Redesigning a nanobody against a stress-response A/B barrel protein

The starting design is a 122-residue nanobody that lies across helices and strands of its target, a stress-response A/B barrel domain-containing protein from Atheliaceae. All structures and binding outcomes described here are computed predictions, not measurements.

Target sequence: MTIYHILLIKFKPEATAEQRQDWVTRLIQLGKTIPAVKAVNTGKKIAGTYDKGWDEGAVLLFDNAEGLQEYLPHADHLAFIAQGSEIVIDGTVFDIDTSES

Starting nanobody: QVQLVESGGGLVQAGGSLRLSCAASGLDIVSYATGWFRQAPGKEREFVAAINYLFSKEYADSVKGRFTISRDNSKNTQYLQMNSLKPEDTAVYYCAAGVGQYLRRPESYQYWGQGTQVTVSS

Backbone model:
């Protein structure tokens, strides 16, 4: 069974393309350093959609709720949040447990 | 050792303003969800406002439009600007920080301040 941790964020208007890409790169790195994070799925935003102004999105995969709970307080996740504070101004999370249907 | 210390409470007339501060030590608030709760005599502690770890802000309906939550990351401090105060806002205000998913629930917050009294007179 799998948890989809779906996130959408907005960058500050002054965030450069390099800063935005660096944020994505650091998010991907969480999947390499935090064992509970089984995958980090990201890609290029398709322009012109009904996105309500969200600039970037990703899906993190966990085996179960316990993995998600290990991720939330993990030091690497906390550092990622702090580093993102320079350019991220808004975001939302939507979690799906695929074993519940 | 994590500490959250509230300040800025006091007595104010209805229609007035106060700014509460919550200075944190032992953690970096920018990594956490942080918020404000309040408790009036004889009532349950209730959610006031929070900033989630993606920096989005939430407010209780009773304070929306009057209160503003913010942070100064260089001072490791969060603030609650309270405008157009009403006698119903009289309460002890608590600062909180945590990693839980449900910002309106006290259980999402692992760290709490001791509280600061706000009294709004007619």

Residues are numbered sequentially along each chain, not by an antibody scheme. In the binder's CDR1 loop, Val30 rests on target Ala82 and Ser85, while Ser31 lies against target Leu78 and hydrogen-bonds to its backbone. In CDR2, Tyr53 meets target Ile81, and Leu54 sits on target Ile9, Gly91 and Thr92, pairing backbone to backbone with Gly91. Binder Phe55 covers target Ile81, Gly84, Ser85, Val88 and Ile89, and Ser56 hydrogen-bonds to target Asp90. In CDR3, Val99 touches target Pro73. Each round alters the best design so far, called the parent.

In round 1, Ser31Val + Leu54Phe is predicted to reduce affinity. Valine has no hydroxyl to bond with the backbone of target Leu78 and instead meets Ile81 and Ala82. Binder Phe54 spreads over the target's strands but loses the backbone pairing with Gly91. Either missing bond could be responsible, and the starting design remains the parent.

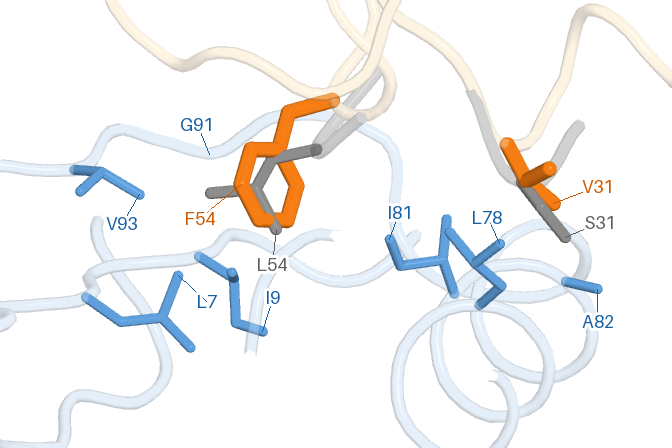
Ser31Val + Leu54Phe near target Ile9, Leu78, Ile81 and Gly91, with old side chains gray, new ones orange and target residues blue. The close-ups each come from a single predicted structure, whose polar contacts are dashed; a bond that most other predictions lack is treated as absent in the text.

In round 2, Phe55His + Ser56Gly looks like a better binder than the parent in the model. Histidine keeps a ring against target Ile81, Ser85 and Val88 and adds hydrogen bonds to the backbone of Ile81 and Ser85. Glycine gives up the bond to target Asp90, while binder Gln101 gains one to target Gln69. A polar ring beside a flexible glycine may fit this helix end better, though their contributions cannot be separated. Both changes carry forward.

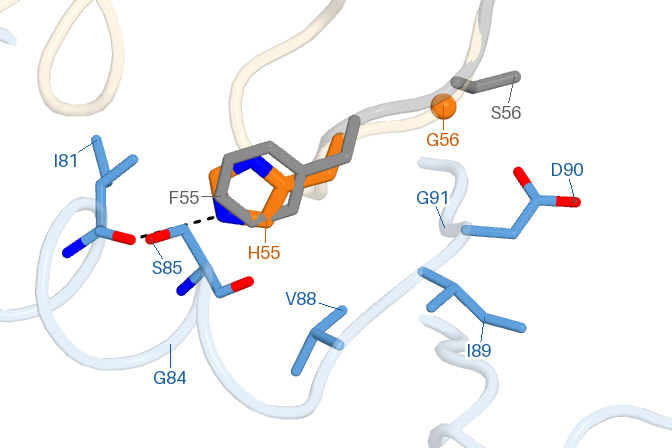
Phe55His + Ser56Gly with target Ile81, Ser85, Val88 and Asp90.

In round 3, His55Asp is expected to bind less avidly than the parent. Aspartate loses histidine's hydrogen bonds and packing, resting only on target Ile89. A carboxylate cannot donate hydrogen bonds to backbone carbonyls, and its charge may be unwelcome near target Asp90.

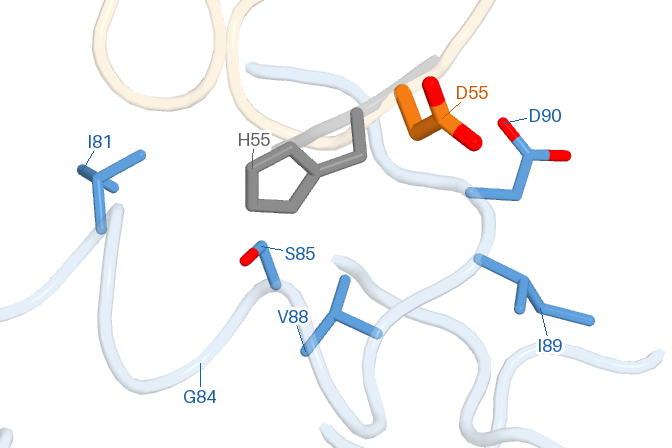
His55Asp with target Ile81, Ser85, Ile89 and Asp90.

In round 4, Tyr32Ala + Tyr53Phe lowers predicted affinity. The parent's Tyr32 leans on target Leu78, whereas alanine makes no lasting contact. Binder Phe53 keeps target Ile81 and adds His77 and Leu78, but Gln101 loses its bond to target Gln69. The wider contact at position 53 apparently fails to offset the losses.

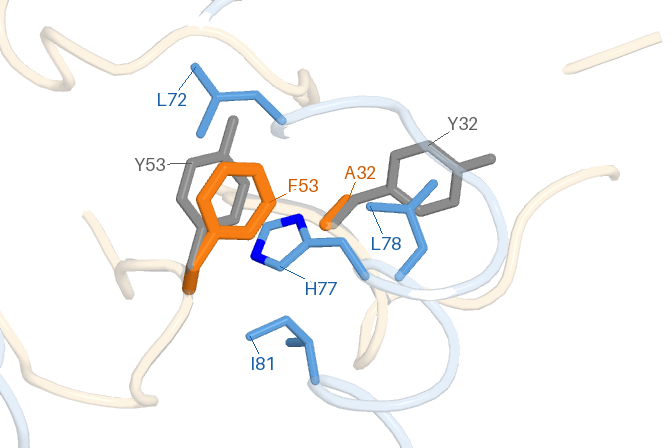
Tyr32Ala + Tyr53Phe with target His77, Leu78 and Ile81.

In round 5, Val99Leu + Gln101Asp is modelled as a worse binder than the parent. Leucine reaches target Leu72 as well as Pro73. Aspartate, however, gives up glutamine's hydrogen bonds to target Gln69 and Asp95 and its packing against Leu72, and brings a negative charge close to Asp95. Repulsion is a plausible cause, although the leucine may contribute.

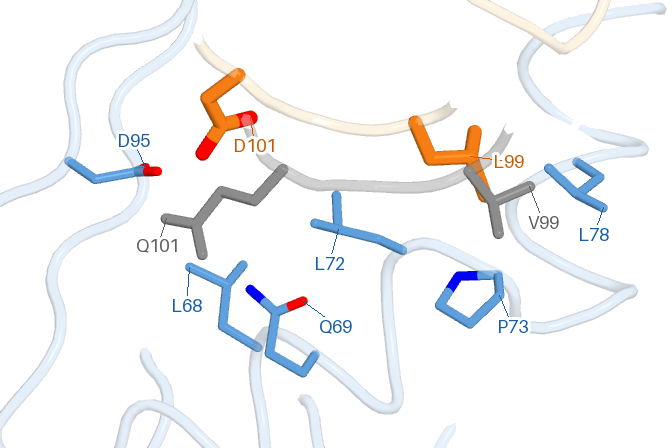
Val99Leu + Gln101Asp with target Gln69, Leu72, Pro73 and Asp95.

In round 6, His55Ser + Lys57Arg is expected to bind about as well as the parent. Serine trades histidine's contacts for a hydrogen bond to the backbone of target Val88 and packing against Ile89. Arginine, like lysine before it, only grazes the target. Binder Tyr53 gains target Leu72, His77 and Val93, so the new contacts may balance those lost. The parent is retained.

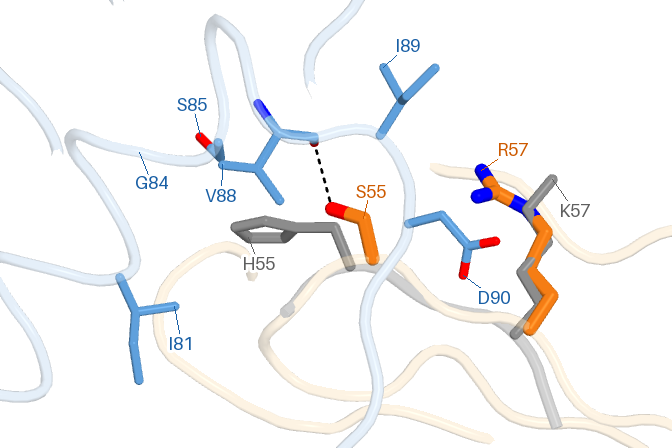
His55Ser + Lys57Arg with target Ser85, Val88, Ile89 and Asp90.

In round 7, Tyr32Leu is computed to be an affinity-reducing change. Leucine scarcely reaches target Leu78, where tyrosine had rested, and neighboring binder Ser31 loses its hydrogen bond to that residue's backbone. This suggests that tyrosine both supplies packing and helps position CDR1.

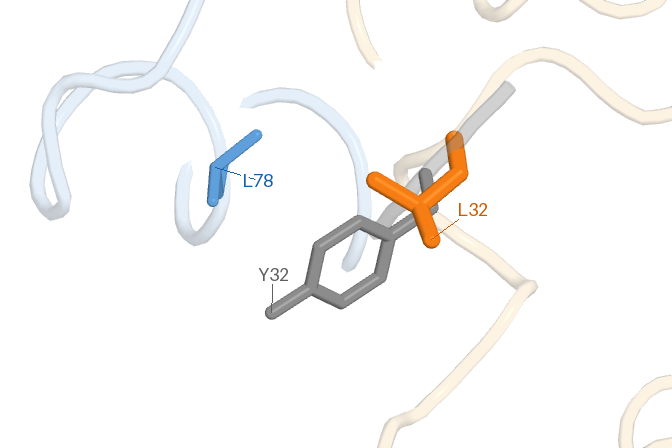
Tyr32Leu with target Leu78.

In round 8, Tyr32Phe + Val99Ile looks like a far worse binder than the parent in the prediction. Isoleucine keeps valine's contact with target Pro73, but phenylalanine does not hold on to target Leu78. Binder Val30 and His55 also slip off target Ser85 and Ile81, respectively. A ring alone may be insufficient at position 32, or extra bulk at 99 may be costly.

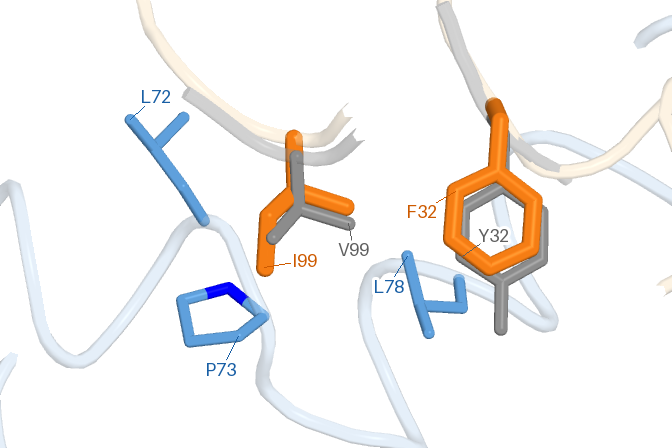
Tyr32Phe + Val99Ile with target Leu72, Pro73 and Leu78.

In round 9, Ser31Leu is predicted to bind far less avidly than the parent. Leucine exchanges serine's hydrogen bond and packing at target Leu78 for contact with Ala82. Binder Val30 and Tyr32 lose their hold on the same helix, as though the larger side chain pushes CDR1 away.

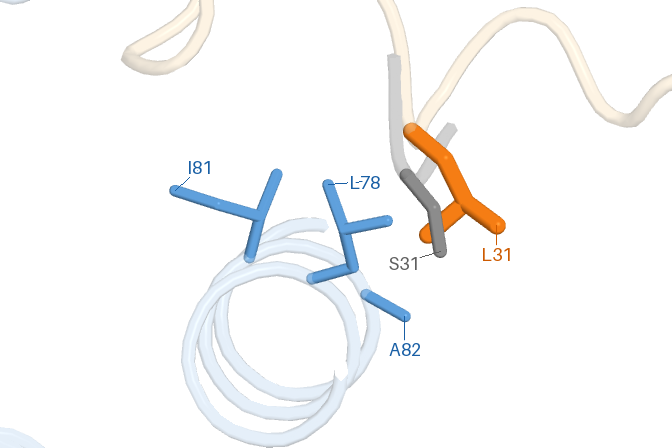
Ser31Leu with target Leu78, Ile81 and Ala82.

In round 10, Gly56Asp sharply reduces predicted affinity. Glycine only brushes target Asp90 and Gly91, whereas aspartate sets a like charge beside Asp90. Binder Asn52 loses its hydrogen bond to the backbone of target Gly91, and Leu54 leaves target Ile9. Repulsion and reduced backbone freedom may together unsettle CDR2.

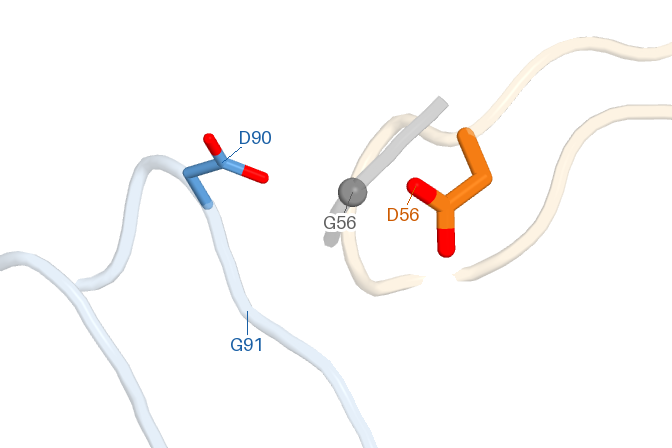
Gly56Asp with target Asp90 and Gly91.

In round 11, Leu54Ile is modelled as a much worse binder than the parent. Isoleucine still covers target Ile9, Gly91 and Thr92 and even adds Val93, but the backbone pairing with Gly91 disappears, as does binder Tyr32's contact with target Leu78. Branching next to the backbone probably disturbs the pairing, a loss that added packing does not seem to repay.

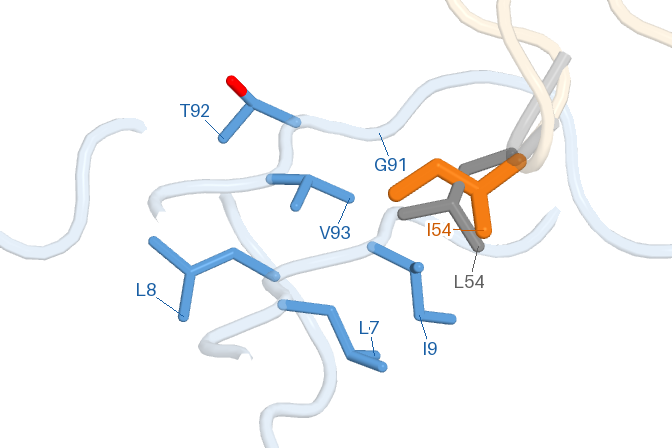
Leu54Ile with target Ile9, Gly91, Thr92 and Val93.

In round 12, Val99Thr is expected to bind more avidly than the parent. Threonine has nearly valine's shape, with a hydroxyl replacing a methyl group, and touches target Pro73 just as valine does. The contacts do not explain the gain. This variant becomes the parent.

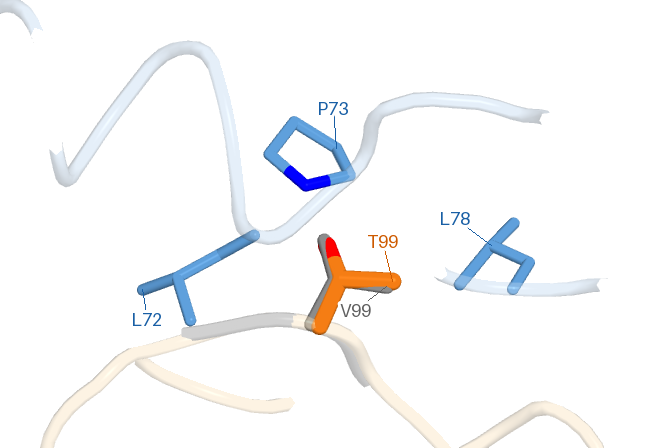
Val99Thr with target Leu72, Pro73 and Leu78.

In round 13, Val30Leu + Gly56Lys is predicted to reduce affinity greatly. The parent's Val30 rests on target Ala82 and Ser85, with Gly56 close to target Asp90, but the variant cannot be placed reliably, so its contacts are unknown. Although lysine could in principle attract Asp90, there may be too little room for one or both larger side chains.

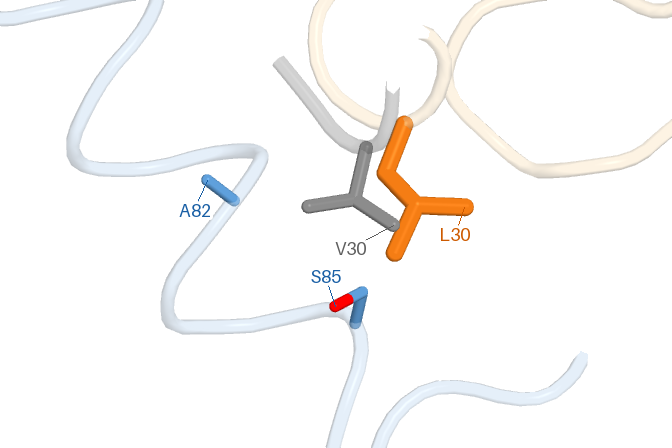
Val30Leu with target Ala82 and Ser85.

In round 14, Ser31Pro + His55Phe looks like a far worse binder than the parent in the model. Proline touches target Leu78 and Ile81 but lacks serine's hydrogen bond. Phenylalanine, well seated in the starting design, now finds no stable contact in histidine's place, and binder Asn52 and Leu54 lose target Gly91 and Ile9, respectively. Both loops are affected, and neither change can be blamed alone.

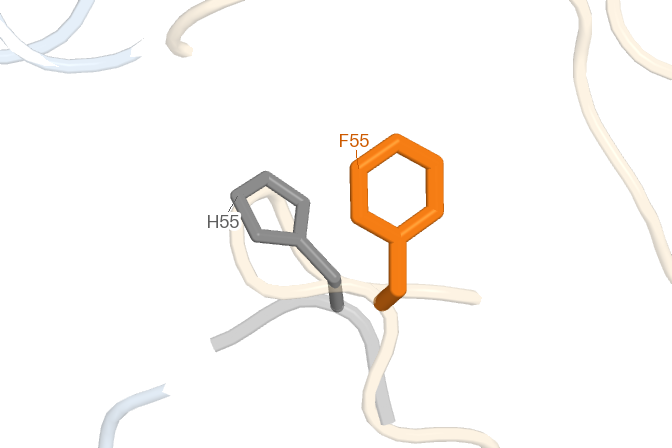
His55Phe, with the old binder laid onto the new pose and no target residue close enough to draw.

In round 15, His55Leu + Gly56Ser is expected to bind much less avidly than the parent. Leucine loses histidine's hydrogen bonds and only skims target Ile89, while serine fails to recover its original bond to target Asp90. Binder Asn52 and Leu54 again lose target Gly91 and Ile9. What a residue contributes in this loop seems to depend on its neighbors.

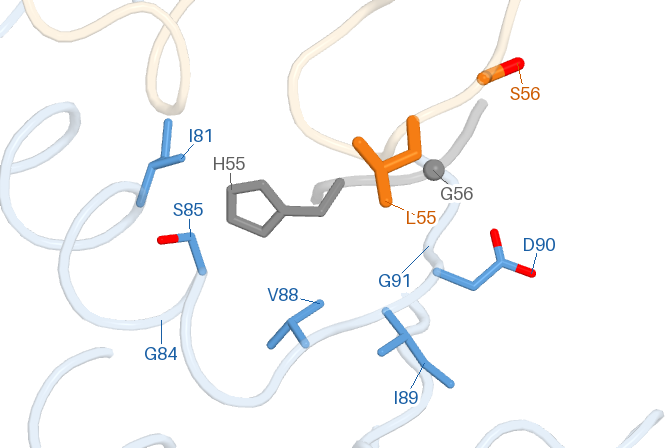
His55Leu + Gly56Ser with target Ile81, Ser85, Ile89 and Asp90.

In round 16, Ser31His + Thr99Ile causes a large fall in predicted affinity. Histidine preserves the hydrogen bond to target Leu78 and adds Ala82, and isoleucine stays on target Pro73. Yet binder Val30 loses target Ser85, and Tyr32 loses target Leu78. Bulk at position 31 may displace its neighbors even when the bond survives, and removing the favorable threonine may add to the cost.

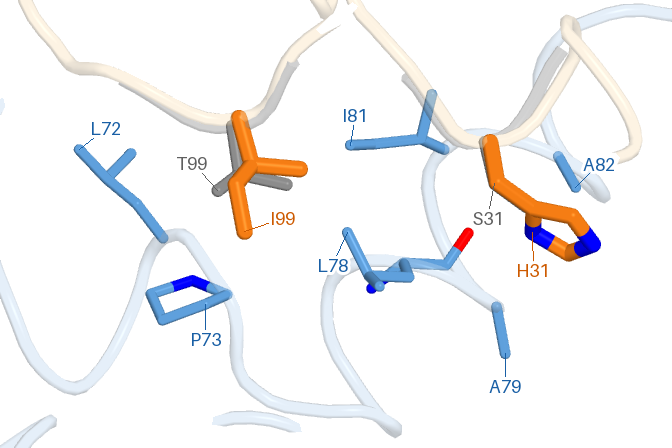
Ser31His + Thr99Ile with target Pro73, Leu78 and Ala82.

In round 17, Val30Lys + Gln101Leu is modelled as neither a better nor a worse binder than the parent. Lysine keeps target Ala82 but not Ser85, and leucine keeps target Leu72 without glutamine's hydrogen bond to Gln69. The lost contacts appear dispensable, unless the changes offset each other. The parent stays.

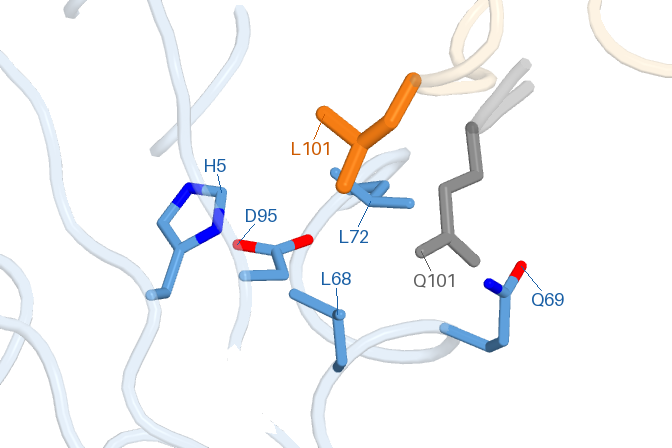
Gln101Leu with target Gln69, Leu72 and Asp95.

In round 18, Val30Ala + Tyr53Met is predicted to bind more avidly than the parent. Alanine retains target Ala82 and releases Ser85, while methionine keeps target Ile81 and adds His77. Binder Thr99 gains target Leu72, although His55 and Gln101 lose their hydrogen bonds to target Ser85 and Gln69. A smaller residue and a more flexible one may let the loops settle better on the helices, but neither is tested alone. Both changes are kept.

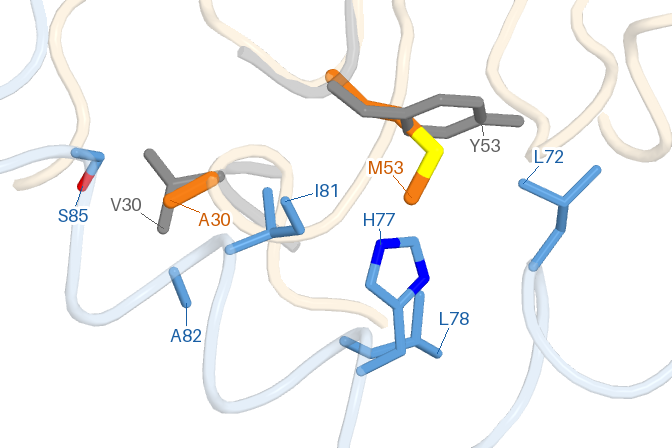
Val30Ala + Tyr53Met with target His77, Ile81, Ala82 and Ser85.

The best design overall carries Val30Ala + Tyr53Met + Phe55His + Ser56Gly + Val99Thr. It is predicted to bind far better than the starting design, and its interface is modelled with confidence.

Final nanobody: QVQLVESGGGLVQAGGSLRLSCAASGLDIASYATGWFRQAPGKEREFVAAINMLHGKEYADSVKGRFTISRDNSKNTQYLQMNSLKPEDTAVYYCAAGTGQYLRRPESYQYWGQGTQVTVSS

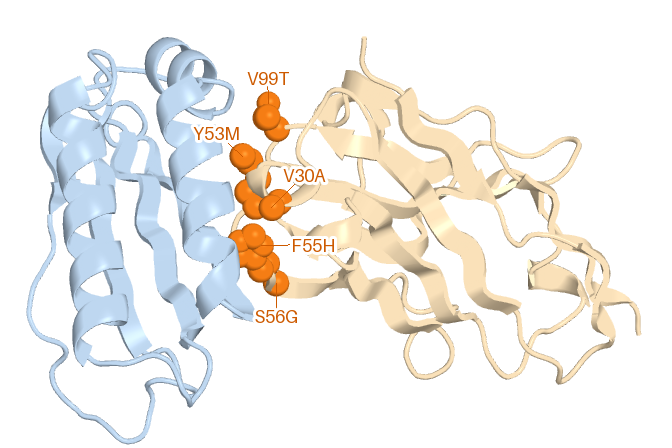
The whole final complex, with the target pale blue, the binder pale orange and side chains that differ from the start as orange spheres.

Against this target, the predictions favor a binder that holds both the helix around Leu78 and the strand around Gly91. On the helix, they prefer a small hydrogen-bonding serine at binder position 31 and tyrosine at 32. On the strand, they prefer leucine at binder position 54, touching target Ile9 and pairing with the backbone of Gly91, to which binder Asn52 also bonds. Histidine at binder position 55 with glycine at 56 suits the surface near target Ser85 and Val88, although another uncharged polar residue, serine, is tolerated at 55 alongside Arg57.

Around this core, the predictions favor small Ala30 together with flexible Met53, against target Ala82, His77 and Ile81, and threonine at 99, against target Leu72 and Pro73. Binder Gln101 touches target Leu72 and bonds to Asp95, and framework Asn73 bonds to target Ser85. The predictions disfavor aspartate at binder positions 55 and 56, near target Asp90, and probably at 101, near target Asp95. They also disfavor larger side chains at binder position 31, replacement of Tyr32, and any gain in packing at 54 that sacrifices its backbone hydrogen bond.